Designing a minibinder against a Weeksellaceae lumazine-binding protein

The surface the binder covers combines strands, a short stretch of helix and neighbouring loops, with aromatic, polar and charged side chains close together. It belongs to a lumazine-binding protein from Weeksellaceae, possibly a single domain of it.

Target sequence: MENKNANSITDYEAIINTMKTYTEGFRTGDTKIFNDVFTKDAVMYGYWNGHFVEGSIENLYASVKQAGAAPNIISHVSILDKTTTTALVRNEVEANATGDNFTEFHSLIKEGDVWKIVSKVFHKYDH

Starting binder, 86 residues: MSRRRLSREEREALRARLAVEVMEALIEGYTFAEALKRVRGLSRADITEEVAEAGREAFLRKHPEYQVGYSFRPDGRFAAFFLFRR

Folding the sequences together gives this model.
């Protein structure tokens, strides 16, 4: 049984708002913001200067604490696909705290009325 | 009280050891900027790619439970070390 609620505009807007809150955590450097964005066991993978980075999303929190705020960060979010409870997101990121740029892929899950990130897979660009 | 100037190799080795101290300060909760100020004798200008990589390798030998990244800004200045847990 499927109706328009599987693809409701409210869910698209909520996913975008989760990603805006995610970006706000970087902008301010306030890692407590991420508590509302990620699931408890969320993970992060990617390459940093040719070195593989893997493990808990706690590594993202640590990196923000170490680098500080990114007042000039900007992002562009594209929802690639979704269901009633799942979503895939592409996020373009420019000018983080160290001046780095990324393309990120996020998997999200709906918990009640809140969408949360389960995984972050990132590509860091060279200068 | 040094009686001679350090060779290039000696300066790079010293800078790599000081970079390890900076990364150890990150473990203690300092930001990179705070950590760098805390470790005398090392500036962002001293941290070339060679020094950053040597520091990373030395840090990982001492702290193998970590993963280490580092970044240079678009203008070529060293930006920060990043510590990730395995």
């Amino acid at each position: 049984m499927e109706n328009k609620n599987a693809n409701s505009i409210t869910d698209y807007e909520a996913i975008i708002n989760t990603m805006k809150t995610y970006t706000e955590g970087f902008r301010t450097g306030d890692t407590k913001i991420f508590n509302d964005v990620f699931t408890k066991d969320a993970v992060m993978y990617g390459y940093w200067n040719g070195h593989f980075v893997e493990g808990s999303i706690e590594n993202l929190y640590a990196s923000v604490k170490q680098a500080g705020a990114a007042p000039n960060i900007i992002s562009h979010v594209s929802i690639l696909d979704k269901t009633t409870t799942t979503a895939l997101v592409r996020n373009e990121v420019e000018a983080n705290a160290t001046g780095d740029n990324f393309t990120e892929f996020h998997s999200l899950i709906k918990e009640g009325d809140v969408w949360k990130i389960v995984s972050k897979v990132f590509h860091k660009y060279d200068h | 009280m040094s009686r001679r100037r350090l060779s290039r190799e000696e300066r790079e080795a010293l800078r790599a050891r000081l970079a390890v101290e900076v990364m150890e300060a990150l473990i203690e909760g300092y930001t990179f900027a705070e950590a760098l100020k805390r470790v005398r004798g090392l500036s962002r200008a001293d941290i070339t790619e060679e020094v950053a990589e040597a520091g990373r390798e030395a840090f990982l030998r001492k702290h193998p439970e970590y993963q280490v990244g580092y970044s240079f800004r678009p203008d070529g200045r060293f930006a920060a070390f990043f510590l990730f847990r395995r």

All structures and outcomes here are computed, not measured: each effect comes from comparing predicted interfaces. Every step makes one or more swaps in the incumbent, the best binder so far, and is judged against it.

Problem 1. Binder Phe78, in a loop, makes no lasting contact with the target. What follows from Phe78 to Leu?

Solution. The variant scores far below the incumbent. Leu78 does not engage the target either, so contacts offer no explanation. The ring may support the binder's own fold.

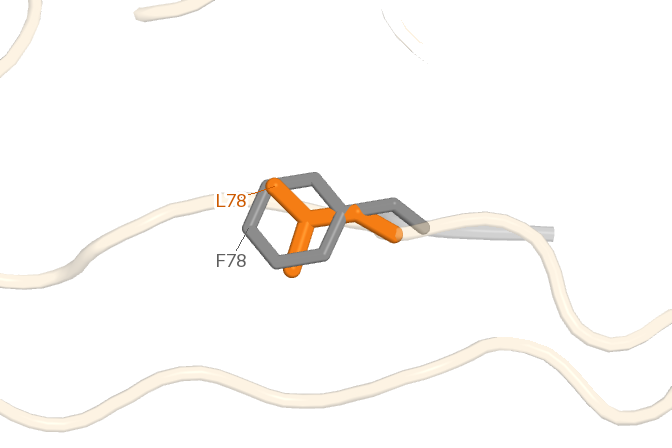
Phe78 to Leu, with the old side chain gray and the new one orange; target residues, blue in these close-ups, are too distant to appear. Throughout, dashed lines are the polar contacts of just the one model drawn; the text goes by what most predictions agree on, which may be fewer bonds.

Problem 2. Phe84, on the binder's second strand, rests against target Met44, Trp48, Val53 and Asn59. How does Phe84 to Thr fare?

Solution. It scores far below the incumbent, and the binder can no longer be placed reliably. Small, polar threonine probably leaves much of this largely hydrophobic patch uncovered.

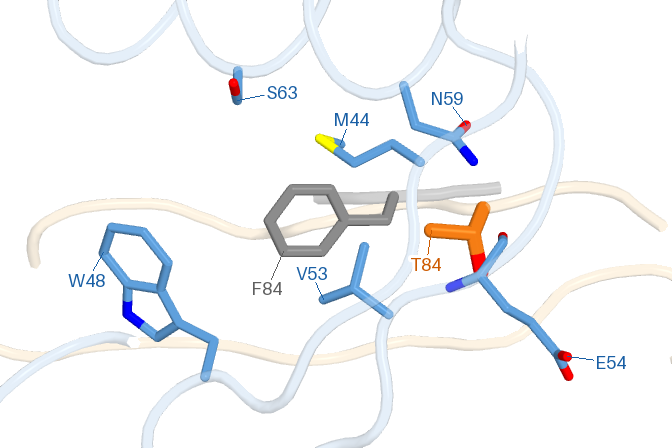
Phe84 to Thr, with target Met44, Trp48, Val53, Glu54, Asn59 and Ser63.

Problem 3. Arg56, in the binder's third helix, lies against target His51 and hydrogen-bonds to it. What does Arg56 to His do?

Solution. This swap scores below the incumbent. His56 still touches target His51 but forms no hydrogen bond, perhaps for lack of reach. Binder Gln67 gains a bond to the backbone of target Val53, while binder Glu53 loses its bond to target His51, and binder Phe32 and Leu83 lose their backbone bonds to target Gln66.

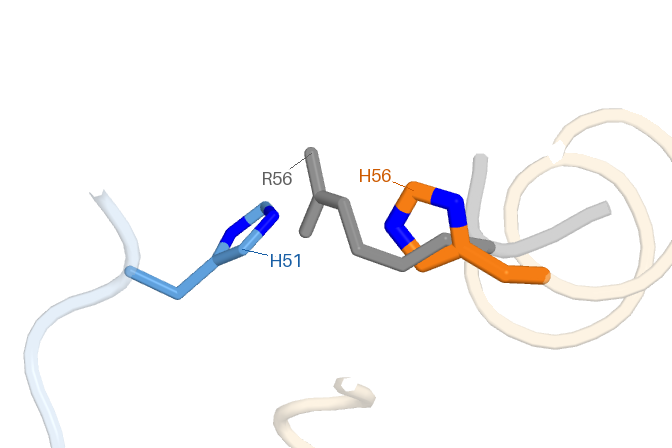
Arg56 to His beside target His51.

Problem 4. Ala80, on the binder's second strand, only grazes target Thr98. What comes of Ala80 to Lys?

Solution. The result scores far below the incumbent, with no trustworthy model of the complex. A long, charged side chain may not fit where a methyl group sat. Little contact need not mean spare room.

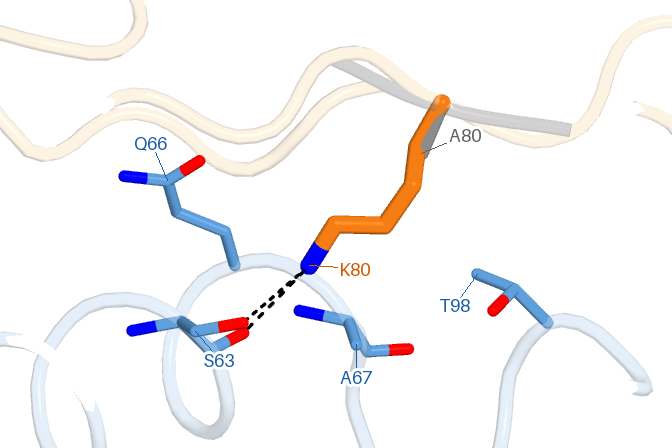
Ala80 to Lys, with target Ser63, Gln66, Ala67 and Thr98.

Problem 5. Leu36, in the binder's second helix, has no stable contact with the target. How does Leu36 to Ile compare?

Solution. It scores above the incumbent and is carried forward. Ile36 also stays clear of the target, so any benefit is presumably indirect, perhaps through the helix's fit within the binder.

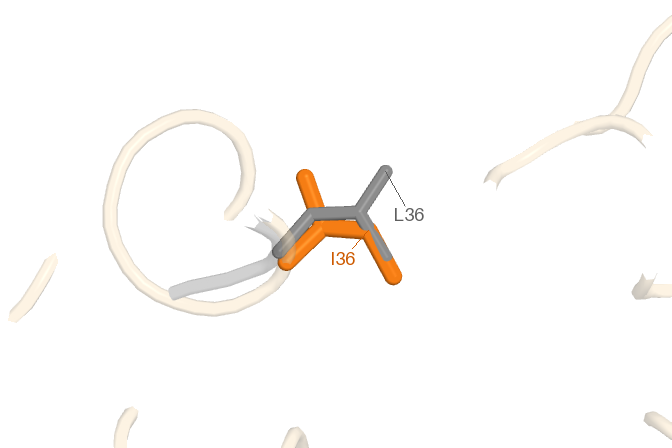
Leu36 to Ile, with no target residue near enough to draw.

Problem 6. Ser71, on the binder's first strand, hydrogen-bonds to target Trp48 and Asp100. What is the effect of Ser71 to Arg?

Solution. The variant scores far below the incumbent, and its position on the target becomes uncertain. Although arginine can pair with aspartate, it is probably too bulky for a spot where a small hydroxyl links a target strand and loop.

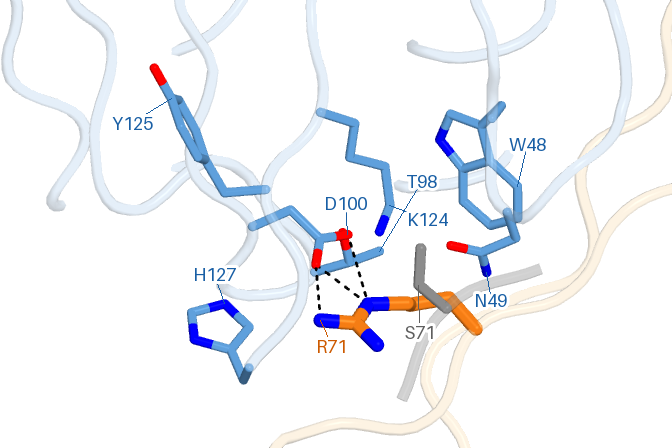
Ser71 to Arg, with target Trp48, Asn49, Thr98, Asp100, Lys124, Tyr125 and His127.

Problem 7. Binder Glu53 now just brushes target His51, which binder Arg56 touches and hydrogen-bonds. Binder Arg73 skims target Ala97, Thr98, Gly99 and His127, and binder Phe82 nestles among target Trp48, Ser63, Ala67 and Thr98. What happens with Glu53 to Asp, Arg56 to Glu, Arg73 to Ala and Phe82 to Asn together?

Solution. The set scores far below the incumbent and yields no dependable binding arrangement. Losing the well-surrounded ring at 82 and reversing the charge at 56 are both plausible causes, but this step cannot separate them.

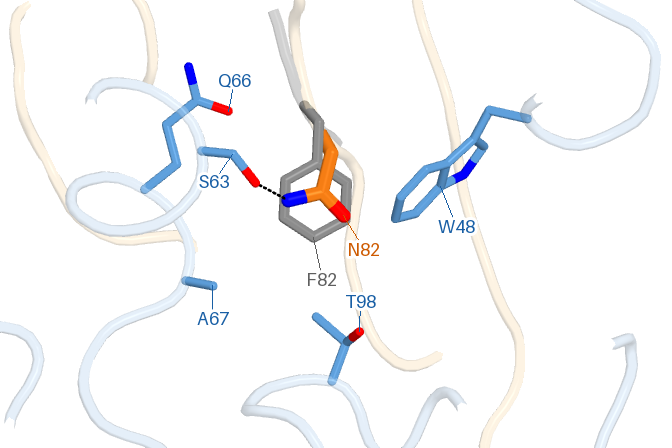
Phe82 to Asn, with target Trp48, Ser63, Gln66, Ala67 and Thr98.

Problem 8. Arg73 sits in a binder loop, in light contact with target Ala97, Thr98, Gly99 and His127. What does Arg73 to Ala do alone?

Solution. It scores about level with the incumbent and is not kept. Ala73 grazes target Thr98 and His127, binder Pro74 settles against target Gly99, and binder Arg86 gains a salt bridge with target Glu54. Arg73 seems dispensable, which points to the other swaps in the previous step.

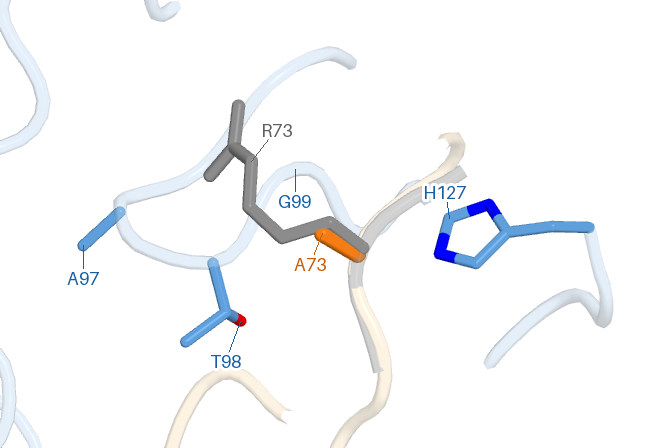
Arg73 to Ala, with target Ala97, Thr98, Gly99 and His127.

Problem 9. Binder Ser71 bonds to target Trp48 and Asp100, and the backbone of binder Leu83 to target Gln66. Binder Phe82 and Phe84 cover target Trp48 and nearby residues. How do Ser71 to Leu, Phe82 to Val, Leu83 to Ala and Phe84 to Lys fare together?

Solution. They score far below the incumbent, leaving no credible placement. Both rings and the hydroxyl vanish at once, and a charge arrives at a hydrophobic patch. Any of these could contribute.

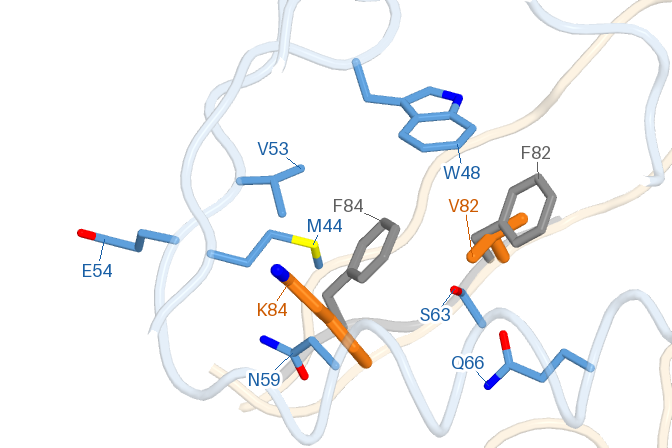
Phe82 to Val and Phe84 to Lys, laid onto the earlier design's pose, with target Met44, Trp48, Val53, Glu54, Asn59, Ser63 and Gln66.

Problem 10. Binder Arg56 offers target His51 both surface contact and a hydrogen bond. Where does Arg56 to Tyr land?

Solution. It scores below the incumbent. Tyr56 keeps both interactions, and binder Pro74 gains contact with target Gly99, so the contacts do not account for the drop. Arginine's charge or flexibility may matter.

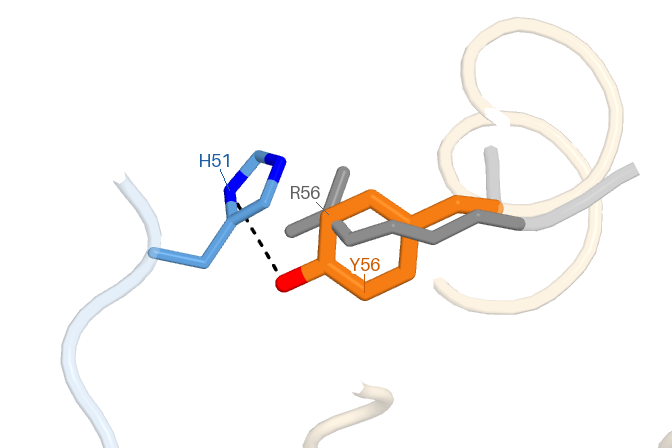
Arg56 to Tyr beside target His51.

Problem 11. Binder Arg56 again starts out touching and bonded to target His51. What about Arg56 to Ser?

Solution. Serine scores below the incumbent. It loses steady contact with the target, probably because it is too short. Histidine, tyrosine and serine all lack arginine's long, flexible, positively charged arm, which may be what this position needs.

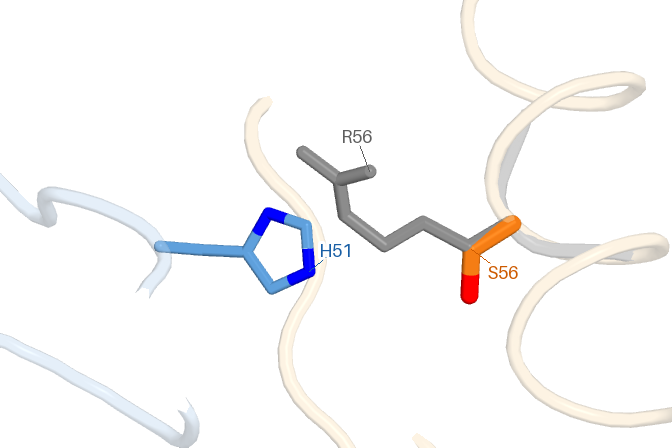
Arg56 to Ser beside target His51.

Problem 12. Arg61, in the binder's third helix, makes no persistent target contact. What does Arg61 to Glu change?

Solution. The two designs score about alike, and the incumbent stays. Glu61 does not engage the target either, which likely explains why reversing the charge is tolerated.

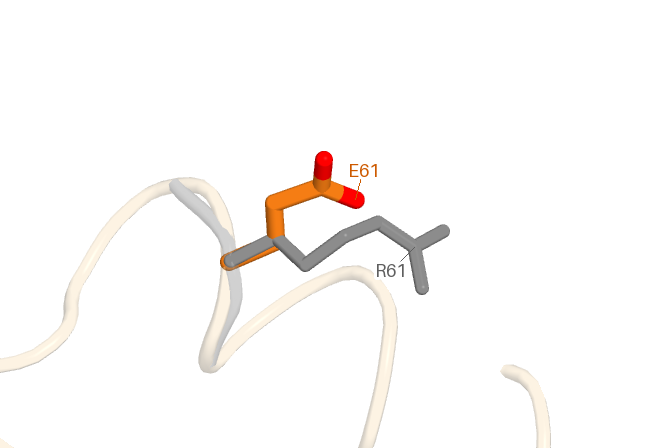
Arg61 to Glu, with no target residue within drawing range.

Problem 13. Tyr70, on the binder's first strand, bonds through its backbone to target Trp48 and leans on target Asn49. How does Tyr70 to Ser do?

Solution. It scores below the incumbent. Ser70 makes backbone bonds to target Trp48 and Asn49, and binder Arg86 pairs with target Glu54. However, binder Ser71 loses its bond to target Trp48, and binder Phe72 and Pro74 lose their hold on target His127. The ring may help keep this strand and the following loop in place.

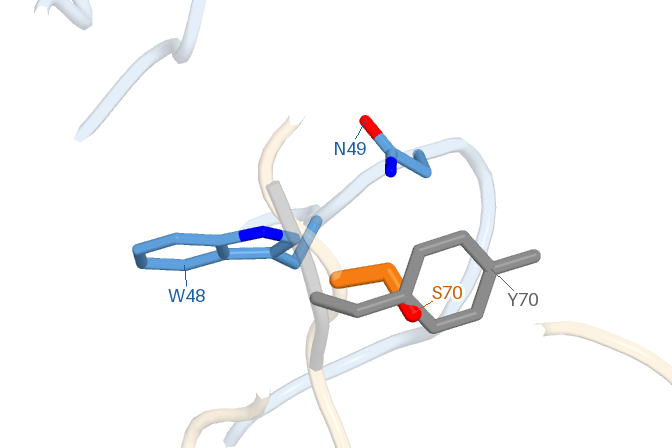
Tyr70 to Ser, with target Trp48 and Asn49.

Problem 14. Along the binder's second strand, Phe82 and Phe84 flank target Trp48, while the backbones of Leu83 and Arg85 bond to target Gln66 and Asn59 respectively. What results from Phe82 to His, Leu83 to Phe, Phe84 to Met and Arg85 to Val?

Solution. This rewritten strand scores far below the incumbent, and the prediction cannot settle on a pose. Histidine and methionine may be poor substitutes for the phenyl rings, though no swap is tested alone here.

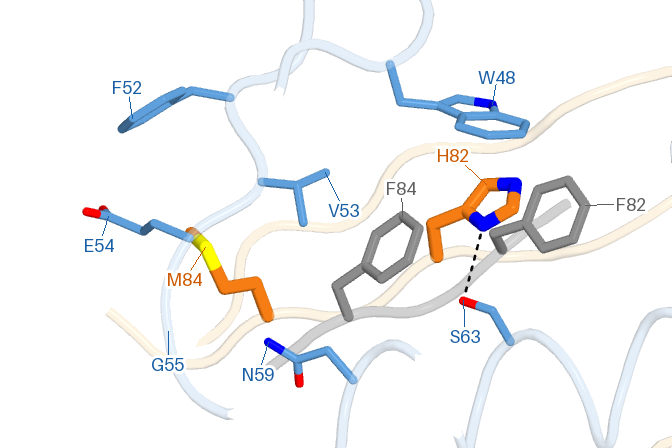
Phe84 to Met and Phe82 to His, with target Trp48, Phe52, Val53, Glu54, Gly55, Asn59 and Ser63.

Problem 15. Glu12, in the binder's first helix, has no regular target contact, and Gly69, on its first strand, only grazes target Trp48. Binder Tyr70 meets target Trp48 and Asn49, and binder Arg73 skims target Ala97 to Gly99 and His127. How do Glu12 to Leu, Gly69 to Val, Tyr70 to Phe and Arg73 to Gly fare together?

Solution. The combination scores above the incumbent, and all four swaps are carried forward. Val69 rests on target Trp48 and His51, and Phe70 makes backbone bonds to target Trp48 and Asn49. Leu12 remains out of contact, and Gly73 brushes target Thr98 and His127. Binder Pro74 gains target Gly99, while binder Phe84 trades target Trp48 for Ser63. Valine suits strands and adds hydrophobic surface, a plausible source of the gain, but credit belongs to the set.

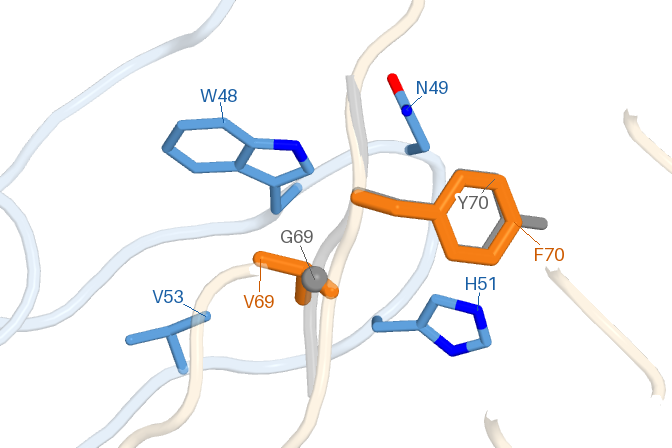
Tyr70 to Phe and Gly69 to Val, with target Trp48, Asn49, His51 and Val53.

Problem 16. Ser2, at the binder's amino end, has no consistent contact with the target. What follows from Ser2 to Arg?

Solution. The variant scores roughly even with the incumbent and is set aside. Arg2 finds no target partner either, so it probably has little to influence.

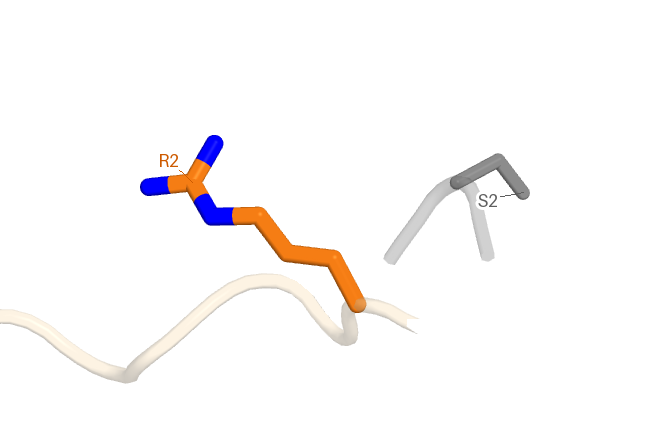
Ser2 to Arg, with the old binder laid onto the new pose and no target residue close enough to show.

Problem 17. Phe81, on the binder's second strand, makes only glancing contact with target Gln66. What does Phe81 to Leu do?

Solution. It scores far below the incumbent. Leu81 still grazes target Gln66, and binder Phe82 gains contact there. But binder Phe32 loses its backbone bond to target Gln66, and binder Phe70 and Ser71 lose their bonds to target Trp48. Such scattered losses suggest that the ring braces the binder from within.

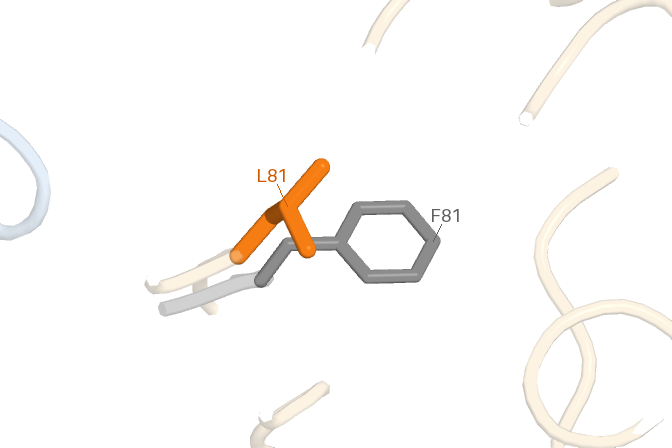
Phe81 to Leu, with no target residue near enough to draw.

Problem 18. Binder Leu83 hydrogen-bonds through its backbone to target Gln66. How does Leu83 to His compare?

Solution. Histidine scores below the incumbent. It lies against target Gln66 but lacks the backbone bond, and binder Phe32 loses its bond there too, although binder Glu53 regains one to target His51. A polar ring may disturb how the binder lines up against the target helix.

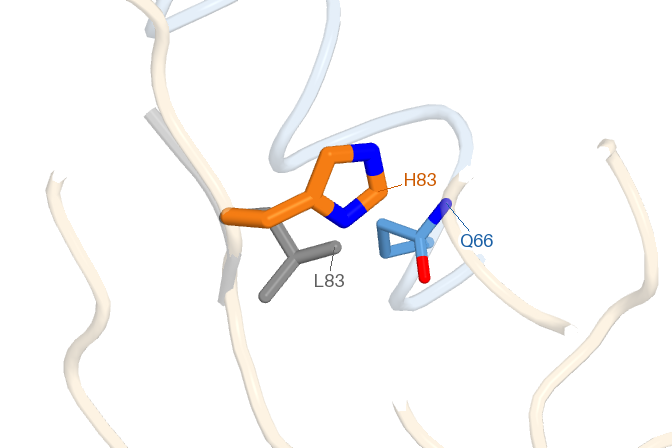
Leu83 to His beside target Gln66.

Problem 19. Starting from the same backbone bond between binder Leu83 and target Gln66, what comes of Leu83 to Val?

Solution. Valine scores above the incumbent and is kept. The backbone bond survives, and binder Glu53 bonds to target His51, though that also happens with His83 and cannot alone explain the gain. A compact, hydrophobic, strand-favoring residue may hold the backbone in better position.

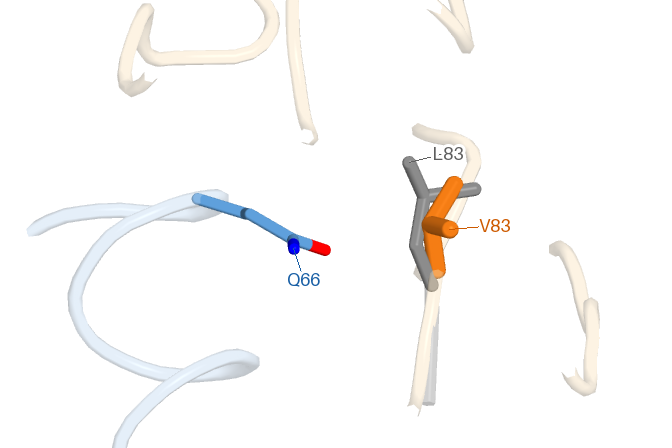
Leu83 to Val beside target Gln66.

This last incumbent is the best design overall. It carries Leu12, Ile36, Val69, Phe70, Gly73 and Val83, scores far above the starting binder, and has a confidently predicted interface.

Final binder: MSRRRLSREERLALRARLAVEVMEALIEGYTFAEAIKRVRGLSRADITEEVAEAGREAFLRKHPEYQVVFSFGPDGRFAAFFVFRR

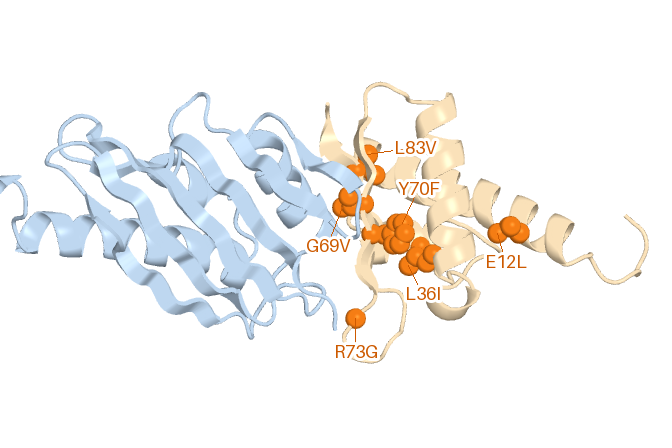
The final complex, with the target pale blue, the binder pale orange and side chains that differ from the start as orange spheres.

The predictions favor a binder whose two strands carry most of the interface. On the first, they favor small, polar Ser71 between target Trp48 and Asp100, hydrophobic Val69 against target Trp48, and an aromatic residue at 70, whose backbone bonds to target Trp48 and Asn49. On the second, they favor Phe82 among target Trp48, Ser63, Ala67 and Thr98, and Phe84 over target Val53, Asn59 and Ser63. Valine does best at binder position 83, where the backbone meets target Gln66, and arginine does best at binder position 56, opposite target His51.

The predictions disfavor long, charged side chains at binder positions 71 and 80, a small polar residue at 70 or 84, and histidine at 83. They also favor keeping binder Phe78 and Phe81, which hardly meet the target but may support the residues that do.